The starting design was a nanobody set against a PKD/Chitinase domain-containing protein from Chloroflexota, with all three CDR loops resting on a face of strands and an adjoining loop.

Target sequence: MPNGDKFGIGDEVKVIIRVSDPDGVKLFKWGVFTQNNVAVEGGDRNCGNATECGIDEEFEAVLEGTFQVGVEAEDANGKRTIETKQIYVG

Starting nanobody: EVQLVESGGGLVQAGGSLRLSCAASGRNFSLYNVGWFRQAPGKERTFVARIDSIGDSTYYADSVKGRFTISRDNAKNTVYLQMNSLKPEDTAIYYCAAWAFWTSEKGPDYWGQGTQVTVSS

A model of the two together, with the target as the first chain:
Amino acid sequence: MPNGDKFGIGDEVKVIIRVSDPDGVKLFKWGVFTQNNVAVEGGDRNCGNATECGIDEEFEAVLEGTFQVGVEAEDANGKRTIETKQIYVG
Amino acid sequence: EVQLVESGGGLVQAGGSLRLSCAASGRNFSLYNVGWFRQAPGKERTFVARIDSIGDSTYYADSVKGRFTISRDNAKNTVYLQMNSLKPEDTAIYYCAAWAFWTSEKGPDYWGQGTQVTVSS
Repeated sequence: MPNGDKFGIGDEVKVIIRVSDPDGVKLFKWGVFTQNNVAVEGGDRNCGNATECGIDEEFEAVLEGTFQVGVEAEDANGKRTIETKQIYVG
Repeated sequence: EVQLVESGGGLVQAGGSLRLSCAASGRNFSLYNVGWFRQAPGKERTFVARIDSIGDSTYYADSVKGRFTISRDNAKNTVYLQMNSLKPEDTAIYYCAAWAFWTSEKGPDYWGQGTQVTVSS
């Protein structure tokens, strides 16, 4: 069960992403999407095959509703994994 | 909302080429996987090509491999389909489609209205 976070309009939403893979993390992409899959924030990072990689990002919550925060990572062998978490802005 | 608008279709003789464009409204189009699909009269819509958000990886239906190339220009919020060596069986309405990178198993979230490609012999 993903950890649900609740925010108010105008709050800073902190996005902390940590990705690990014993084979090495090549890169990852992250995004914040509405329930209709409209992208509102996102980015990527080249991890250079480090076994651990991550970002700390912030964005202001300007739309109310339920959002999905998704991460897709690709390891050094080309294997992809996806993780998602819901957040709420009210 | 994400709006997708295809252009570049038309009438072309067999052996010819066309370049389709899919222009997207909205922010962060680079976060979407984007694909082209086609539908011939009386047939089901079928997959043609896809370009993924991560790594810009591309995938093609067997019937178009070596002839079609998908590419994207994120600065212009546009995806292209370069279609070479066209055959009459490529005649169809071509649709651009997009989905968030985690929803690939559900099919596309957004569709364009389509652009007609007609290949005459």

Residues are numbered sequentially along each chain, not by an antibody scheme. Every structure and every verdict on binding here came from computation, and none from experiment.

In CDR1, L31 and Y32 lay against the target's F33 and A39. In CDR2, D52 formed a salt bridge with target R80, and I54 rested on target L27 and E72. CDR3 laid F101 and W102 across the strands, while its D109 and Y110 held the target's loop at N36 and N37. This design was the first lead.

The first variant was Y59→Q + Y110→A. Y59 had only grazed target R80, whereas Y110 had leaned on target N37 and hydrogen-bonded to the N36 backbone. The pair was predicted to diminish binding. Neither new residue kept a stable contact, and although binder R27 gained a salt bridge to target E41, several other contacts faded. Alanine was probably too short to reach the loop.

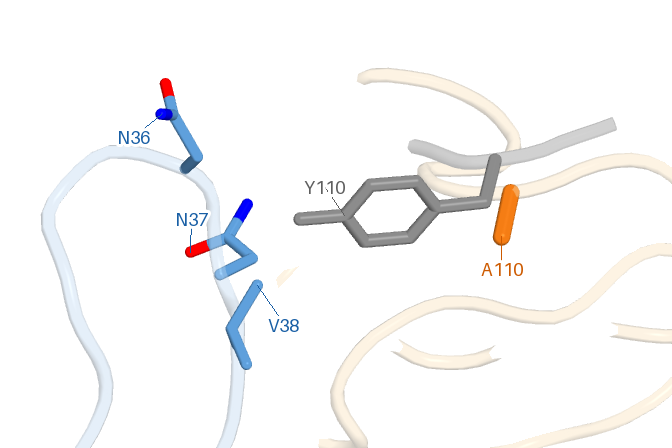
Y110→A beside target N36, N37 and V38, with the old side chain gray, the new one orange and target residues blue. Throughout, dashed lines are the polar contacts of just the one model drawn; a bond that most other predictions lack is treated as absent in the text.

Next came N28→S + F101→D. N28 had skimmed target A39 to E41, and F101 had sat among target K29, W30, F33, G70, V71 and E72. Predicted binding diminished sharply, and the nanobody could not be placed reliably. A carboxylate on a largely nonpolar patch, close to acidic E72, was the likelier cause.

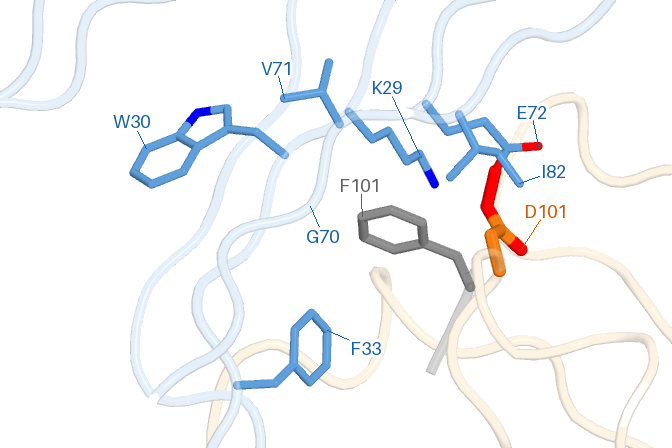
F101→D with target K29, W30, F33 and G70 to E72.

R27→F + D52→T + W102→Y altered a marginal contact with target A39, the salt bridge to R80, and a ring lying on F33, Q68, I82 and T84. Predicted binding was essentially unchanged, so the lead stayed. F27 found no partner and T52 hardly reached R80, but Y102 covered much of tryptophan's patch and hydrogen-bonded to target N37. Either the salt bridge was dispensable here or another change offset its loss.

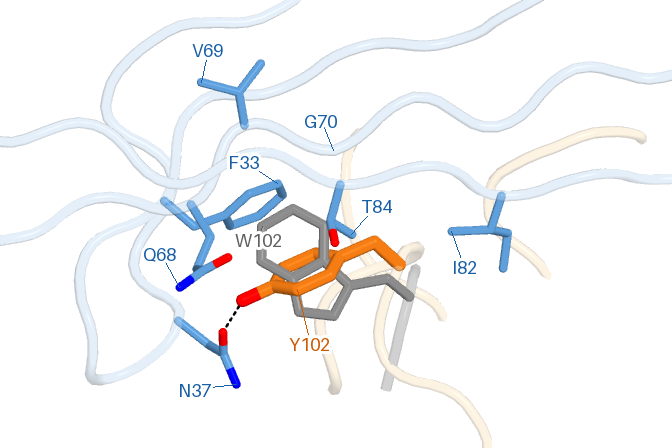
W102→Y with target F33, N37, Q68, I82 and T84.

N28→F + A100→P replaced the asparagine skimming target A39 to E41 and an alanine resting on F33 and N37. This variant was predicted to boost binding and became the current lead. F28 spread across target A39, V40, E41 and G42, while P100 kept alanine's partners. The ring plausibly buried more surface, and proline may have stiffened CDR3.

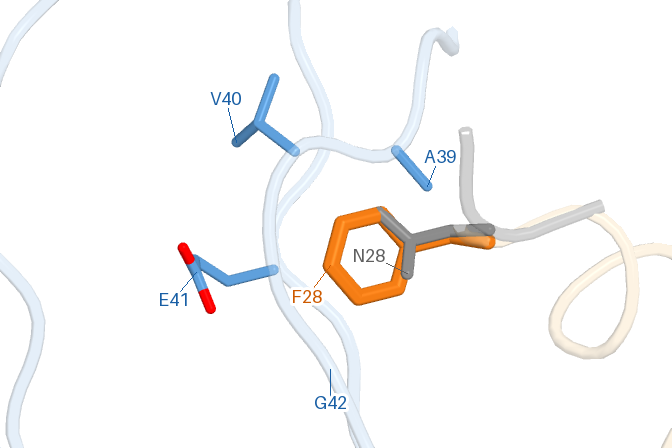
N28→F with target A39, V40, E41 and G42.

In I54→R + F101→Y, the isoleucine had touched target L27, E72, A73 and R80, and the phenylalanine had filled the patch between F33 and E72. A large drop in binding was predicted, with no dependable arrangement of the complex. Arginine may have been repelled by target K29 and R80, or the added hydroxyl may have lacked room.

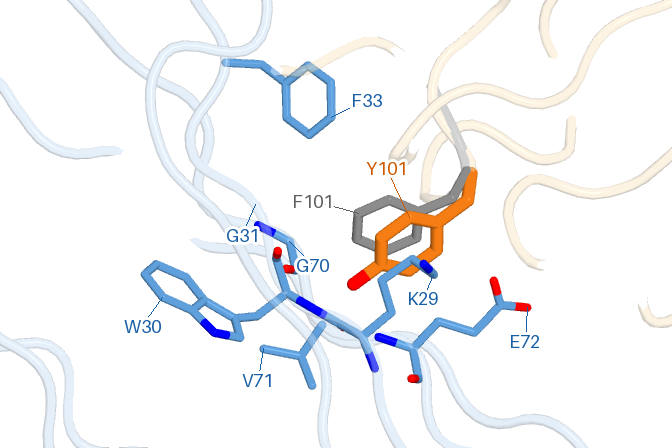
F101→Y, laid onto the earlier design's pose, with target K29 to G31, F33 and G70 to E72.

Y32→R + D109→S + Y110→H changed three residues that hydrogen-bonded to the target's loop, Y32 through the backbone of N37 and A39. Together they were predicted to diminish binding greatly. No trustworthy pose emerged, perhaps because so much of the hold on that loop changed at once.

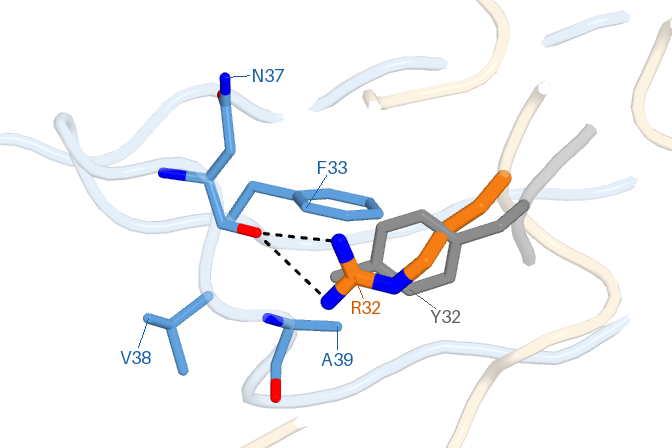
Y32→R with target F33, N37, V38 and A39.

F28→A + D52→N + F101→H involved the ring on target A39 to G42, the charge facing R80 and the ring beside F33. Modelled binding fell steeply, and the docking was too uncertain to read. Each CDR had given up nonpolar surface or a charge, so no single cause could be assigned.

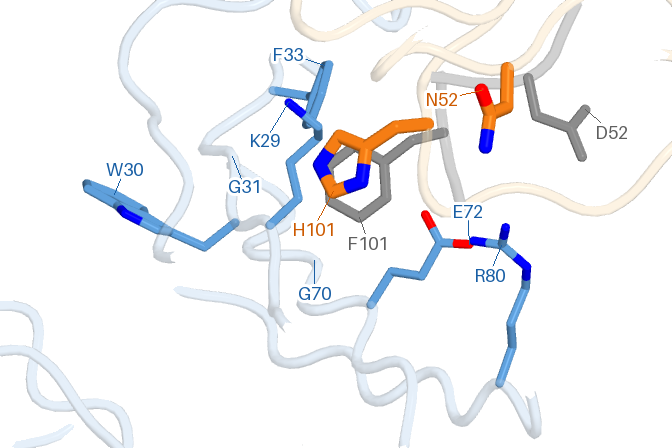
F101→H and D52→N with target K29, F33, E72 and R80.

The next variant, L31→W + Y32→M + Y110→H, replaced a leucine against target K29 and F33, along with both tyrosines bonded to the loop backbone. It was predicted to diminish binding severely and yielded no reliable complex. Tryptophan may have crowded the leucine's space, and methionine could not have supplied Y32's side-chain hydrogen bonds.

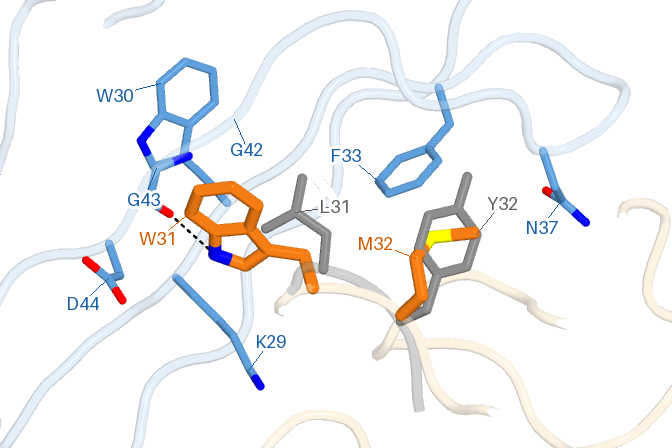
L31→W and Y32→M with target K29, F33, N37 and G42.

Before S30→V + G55→N + F101→W, the backbone of S30 had bonded to target K29, G55 had brushed L27, E74 and R80, and F101 had occupied its usual patch. The prediction was for much diminished binding. V30 kept the backbone bond, N55 bonded to target E74, and W101 reached I82 but left K29. Binder I54 and S57 lost their hydrogen bonds to R80, suggesting that the larger ring or the loss of a flexible glycine had shifted CDR2.

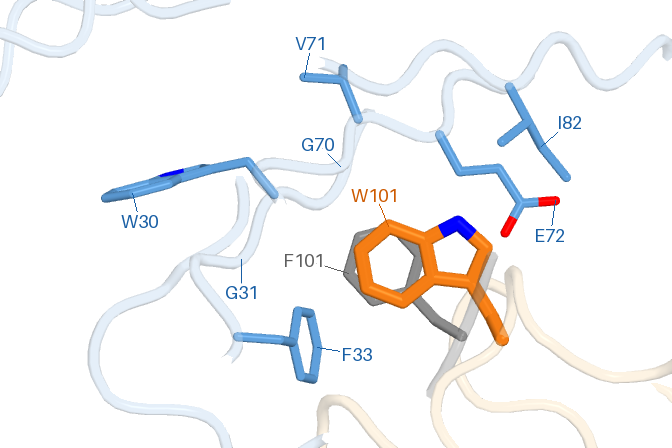
F101→W with target W30, F33, G70 to E72 and I82.

F101→I + D109→T + Y110→L took in the same central ring and two residues holding target N37. These substitutions were predicted to diminish binding. T109 preserved the hydrogen bond, but I101 touched only target K29 and E72, and L110 scarcely met the loop. Branched side chains seemed to cover these surfaces less well than flat rings.

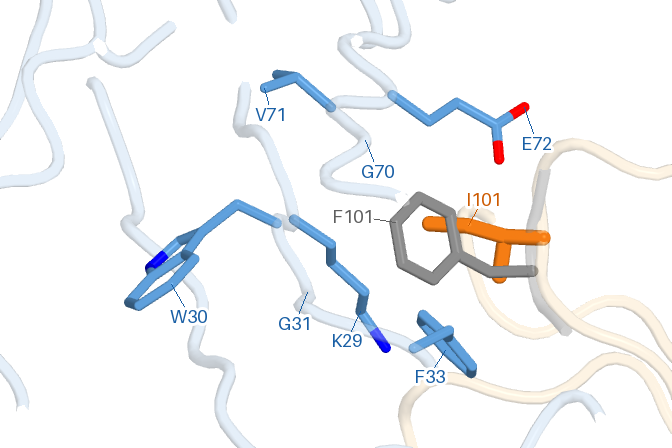
F101→I with target K29, W30, F33 and G70 to E72.

S30→Y + G107→E + Y110→F changed the serine whose backbone met target K29, a glycine with no lasting contact, and the tyrosine bonded to N36. With a predicted boost in binding, this became the current lead. Y30 lay on target G43 and hydrogen-bonded to its backbone, F110 rested on N37 and V38, and E107 stayed clear of the target. Glycine leaves a strand's backbone exposed, which probably suited Y30, and the hydroxyl at 110 appeared unnecessary.

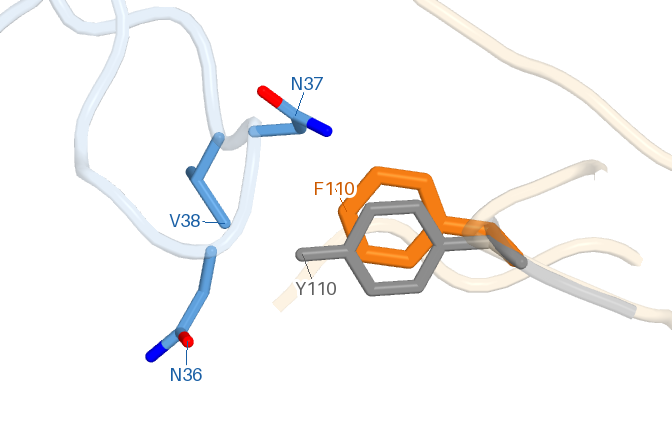
Y110→F with target N36, N37 and V38.

Y30→K + I54→V replaced that new tyrosine on target G43 and an isoleucine now spanning L27, K29, E72 to E74 and R80. Binding was predicted to diminish. K30 made no persistent contact and V54 only brushed target K29, so lost surface at both sites was the likely reason.

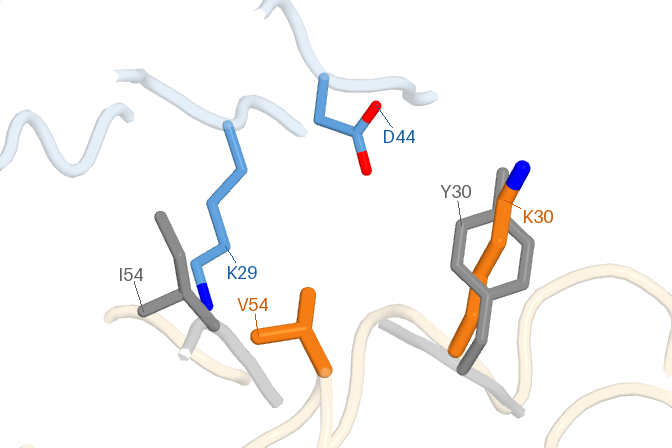
I54→V and Y30→K, with the old binder laid onto the new pose, near target K29 and D44.

In Y30→P + S53→G, the tyrosine had covered target G43 and the serine had touched K29. Here too, predicted binding diminished. Both new residues were out of contact, binder F28 lost target G42, and I54 slid from L27 and E72 toward D44. Proline and glycine may have altered the loops' shapes besides removing contacts.

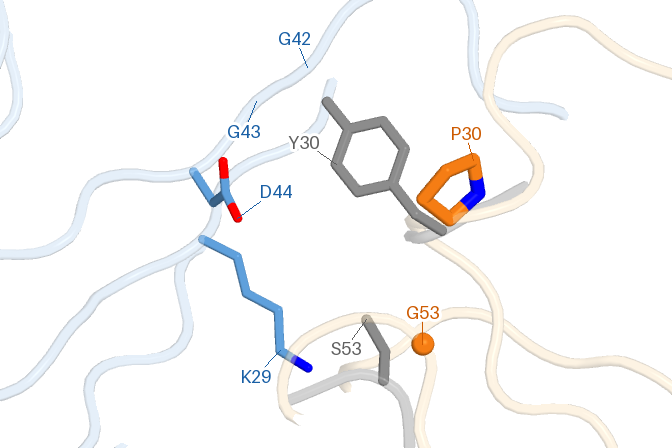
Y30→P and S53→G with target K29 and G42 to D44.

V34→M + S53→D + I54→F combined a position away from the target with the serine on K29 and the isoleucine between L27 and R80. The set was predicted to boost binding and took over as the current lead. D53 formed a salt bridge with target K29, F54 lay on L27, K29, E72 and R80, and M34 remained out of contact. The unchanged binder D56 gained a salt bridge to R80. Pairing both basic residues probably outweighed D53's closeness to acidic E72.

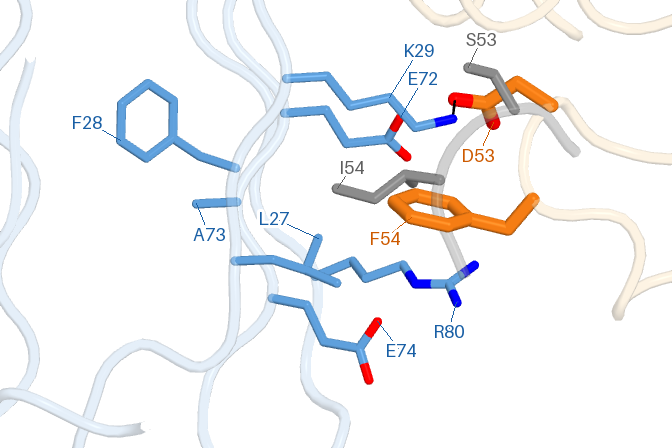
I54→F and S53→D with target L27, K29, E72, E74 and R80.

D52→L + F110→Y replaced an aspartate paired with target R80 and the ring on N37 and V38. Predicted binding diminished markedly. Y110 regained its bond to the N36 backbone, but L52 hardly met R80, and binder D56 came close to the like-charged target E74. Since earlier leads had carried Y110, leucine was the stronger suspect. Threonine had been tolerated at 52 in an earlier setting, so a greasy side chain beside this charged cluster may have mattered as much as the missing salt bridge.

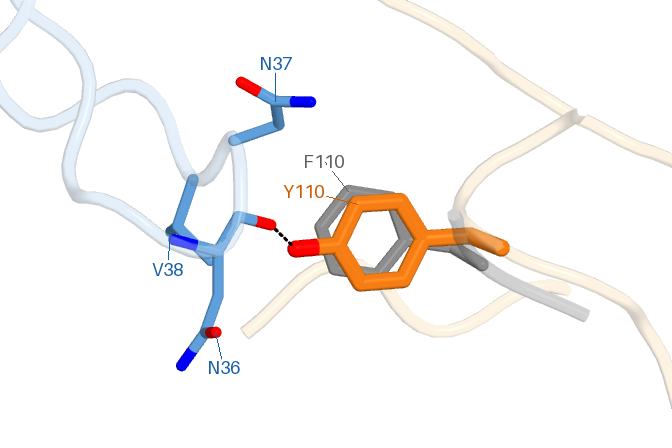
F110→Y with target N36, N37 and V38.

With F28→Y + L31→G + D109→N, the old residues had covered target A39 to G42, touched K29 and F33, and bonded to N37, respectively. The variant was predicted to diminish binding substantially. Y28 kept its footprint and added a hydrogen bond to target E41, and N109 still held N37, but G31 retained only a trace of contact with F33. The gap left by leucine was the most plausible cost.

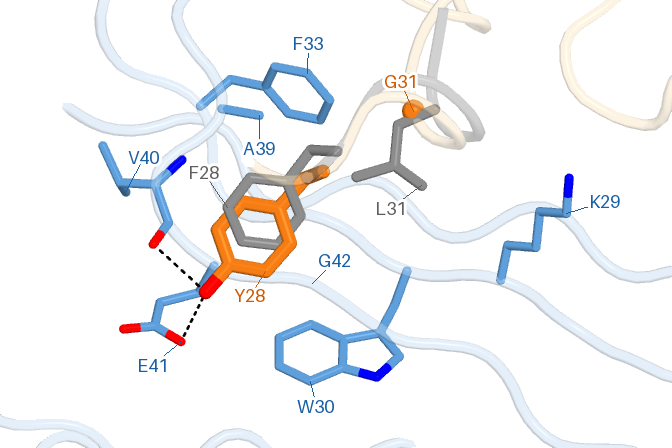
F28→Y and L31→G with target K29, F33 and A39 to G42.

D53→Y + F54→Y changed the salt bridge to target K29 and the ring spanning L27 to R80. A heavy loss of binding was predicted. Y53 merely leaned on K29, Y54 kept only L27, and contacts in CDR1 and CDR3 also slipped. Two adjacent tyrosines probably fitted poorly while leaving the lysine without its acidic partner.

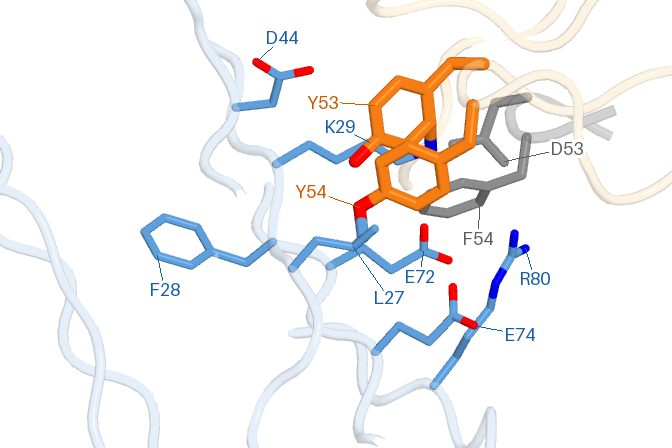
F54→Y and D53→Y with target L27, K29, E72 and R80.

The best design overall was therefore the current lead, carrying N28→F + S30→Y + V34→M + S53→D + I54→F + A100→P + G107→E + Y110→F. Its modelled interface was confident, and it was predicted to bind far better than the start.

Final nanobody: EVQLVESGGGLVQAGGSLRLSCAASGRFFYLYNMGWFRQAPGKERTFVARIDDFGDSTYYADSVKGRFTISRDNAKNTVYLQMNSLKPEDTAIYYCAAWPFWTSEKEPDFWGQGTQVTVSS

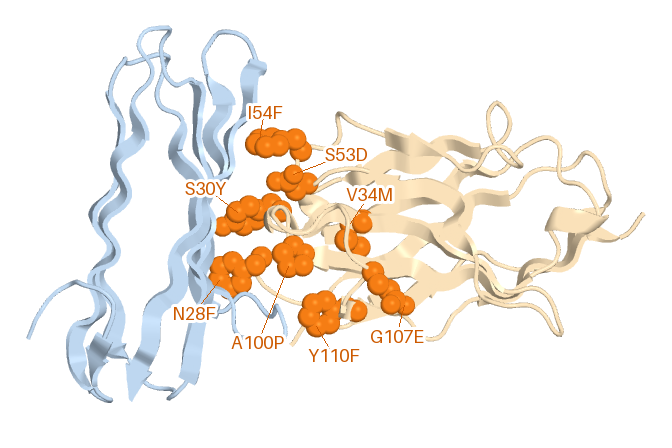
The final complex, with the target pale blue, the binder pale orange and side chains that differ from the start as orange spheres.

Because substitutions always came in groups, each position's role remains an inference. The predictions favored flat rings on this target's strands and loop: binder F28 over A39 to G42, Y30 over G43, F54 beside L27, and F110 on N37 and V38. Around target F33 they favored L31, Y32, a compact P100, phenylalanine at 101 and an aromatic at 102. They also favored aspartates at binder 52, 53 and 56 facing target K29 and R80, and a hydrogen-bonding side chain at 109 for N37.

The predictions argued against replacing F101, since every variant that did so fared worse, whether the new side chain was charged, polar, larger or branched. They likewise disfavored variants that shrank 30, 31, 54 or 110, put leucine at 52, or brought a positive charge to 54, next to the target's K29 and R80.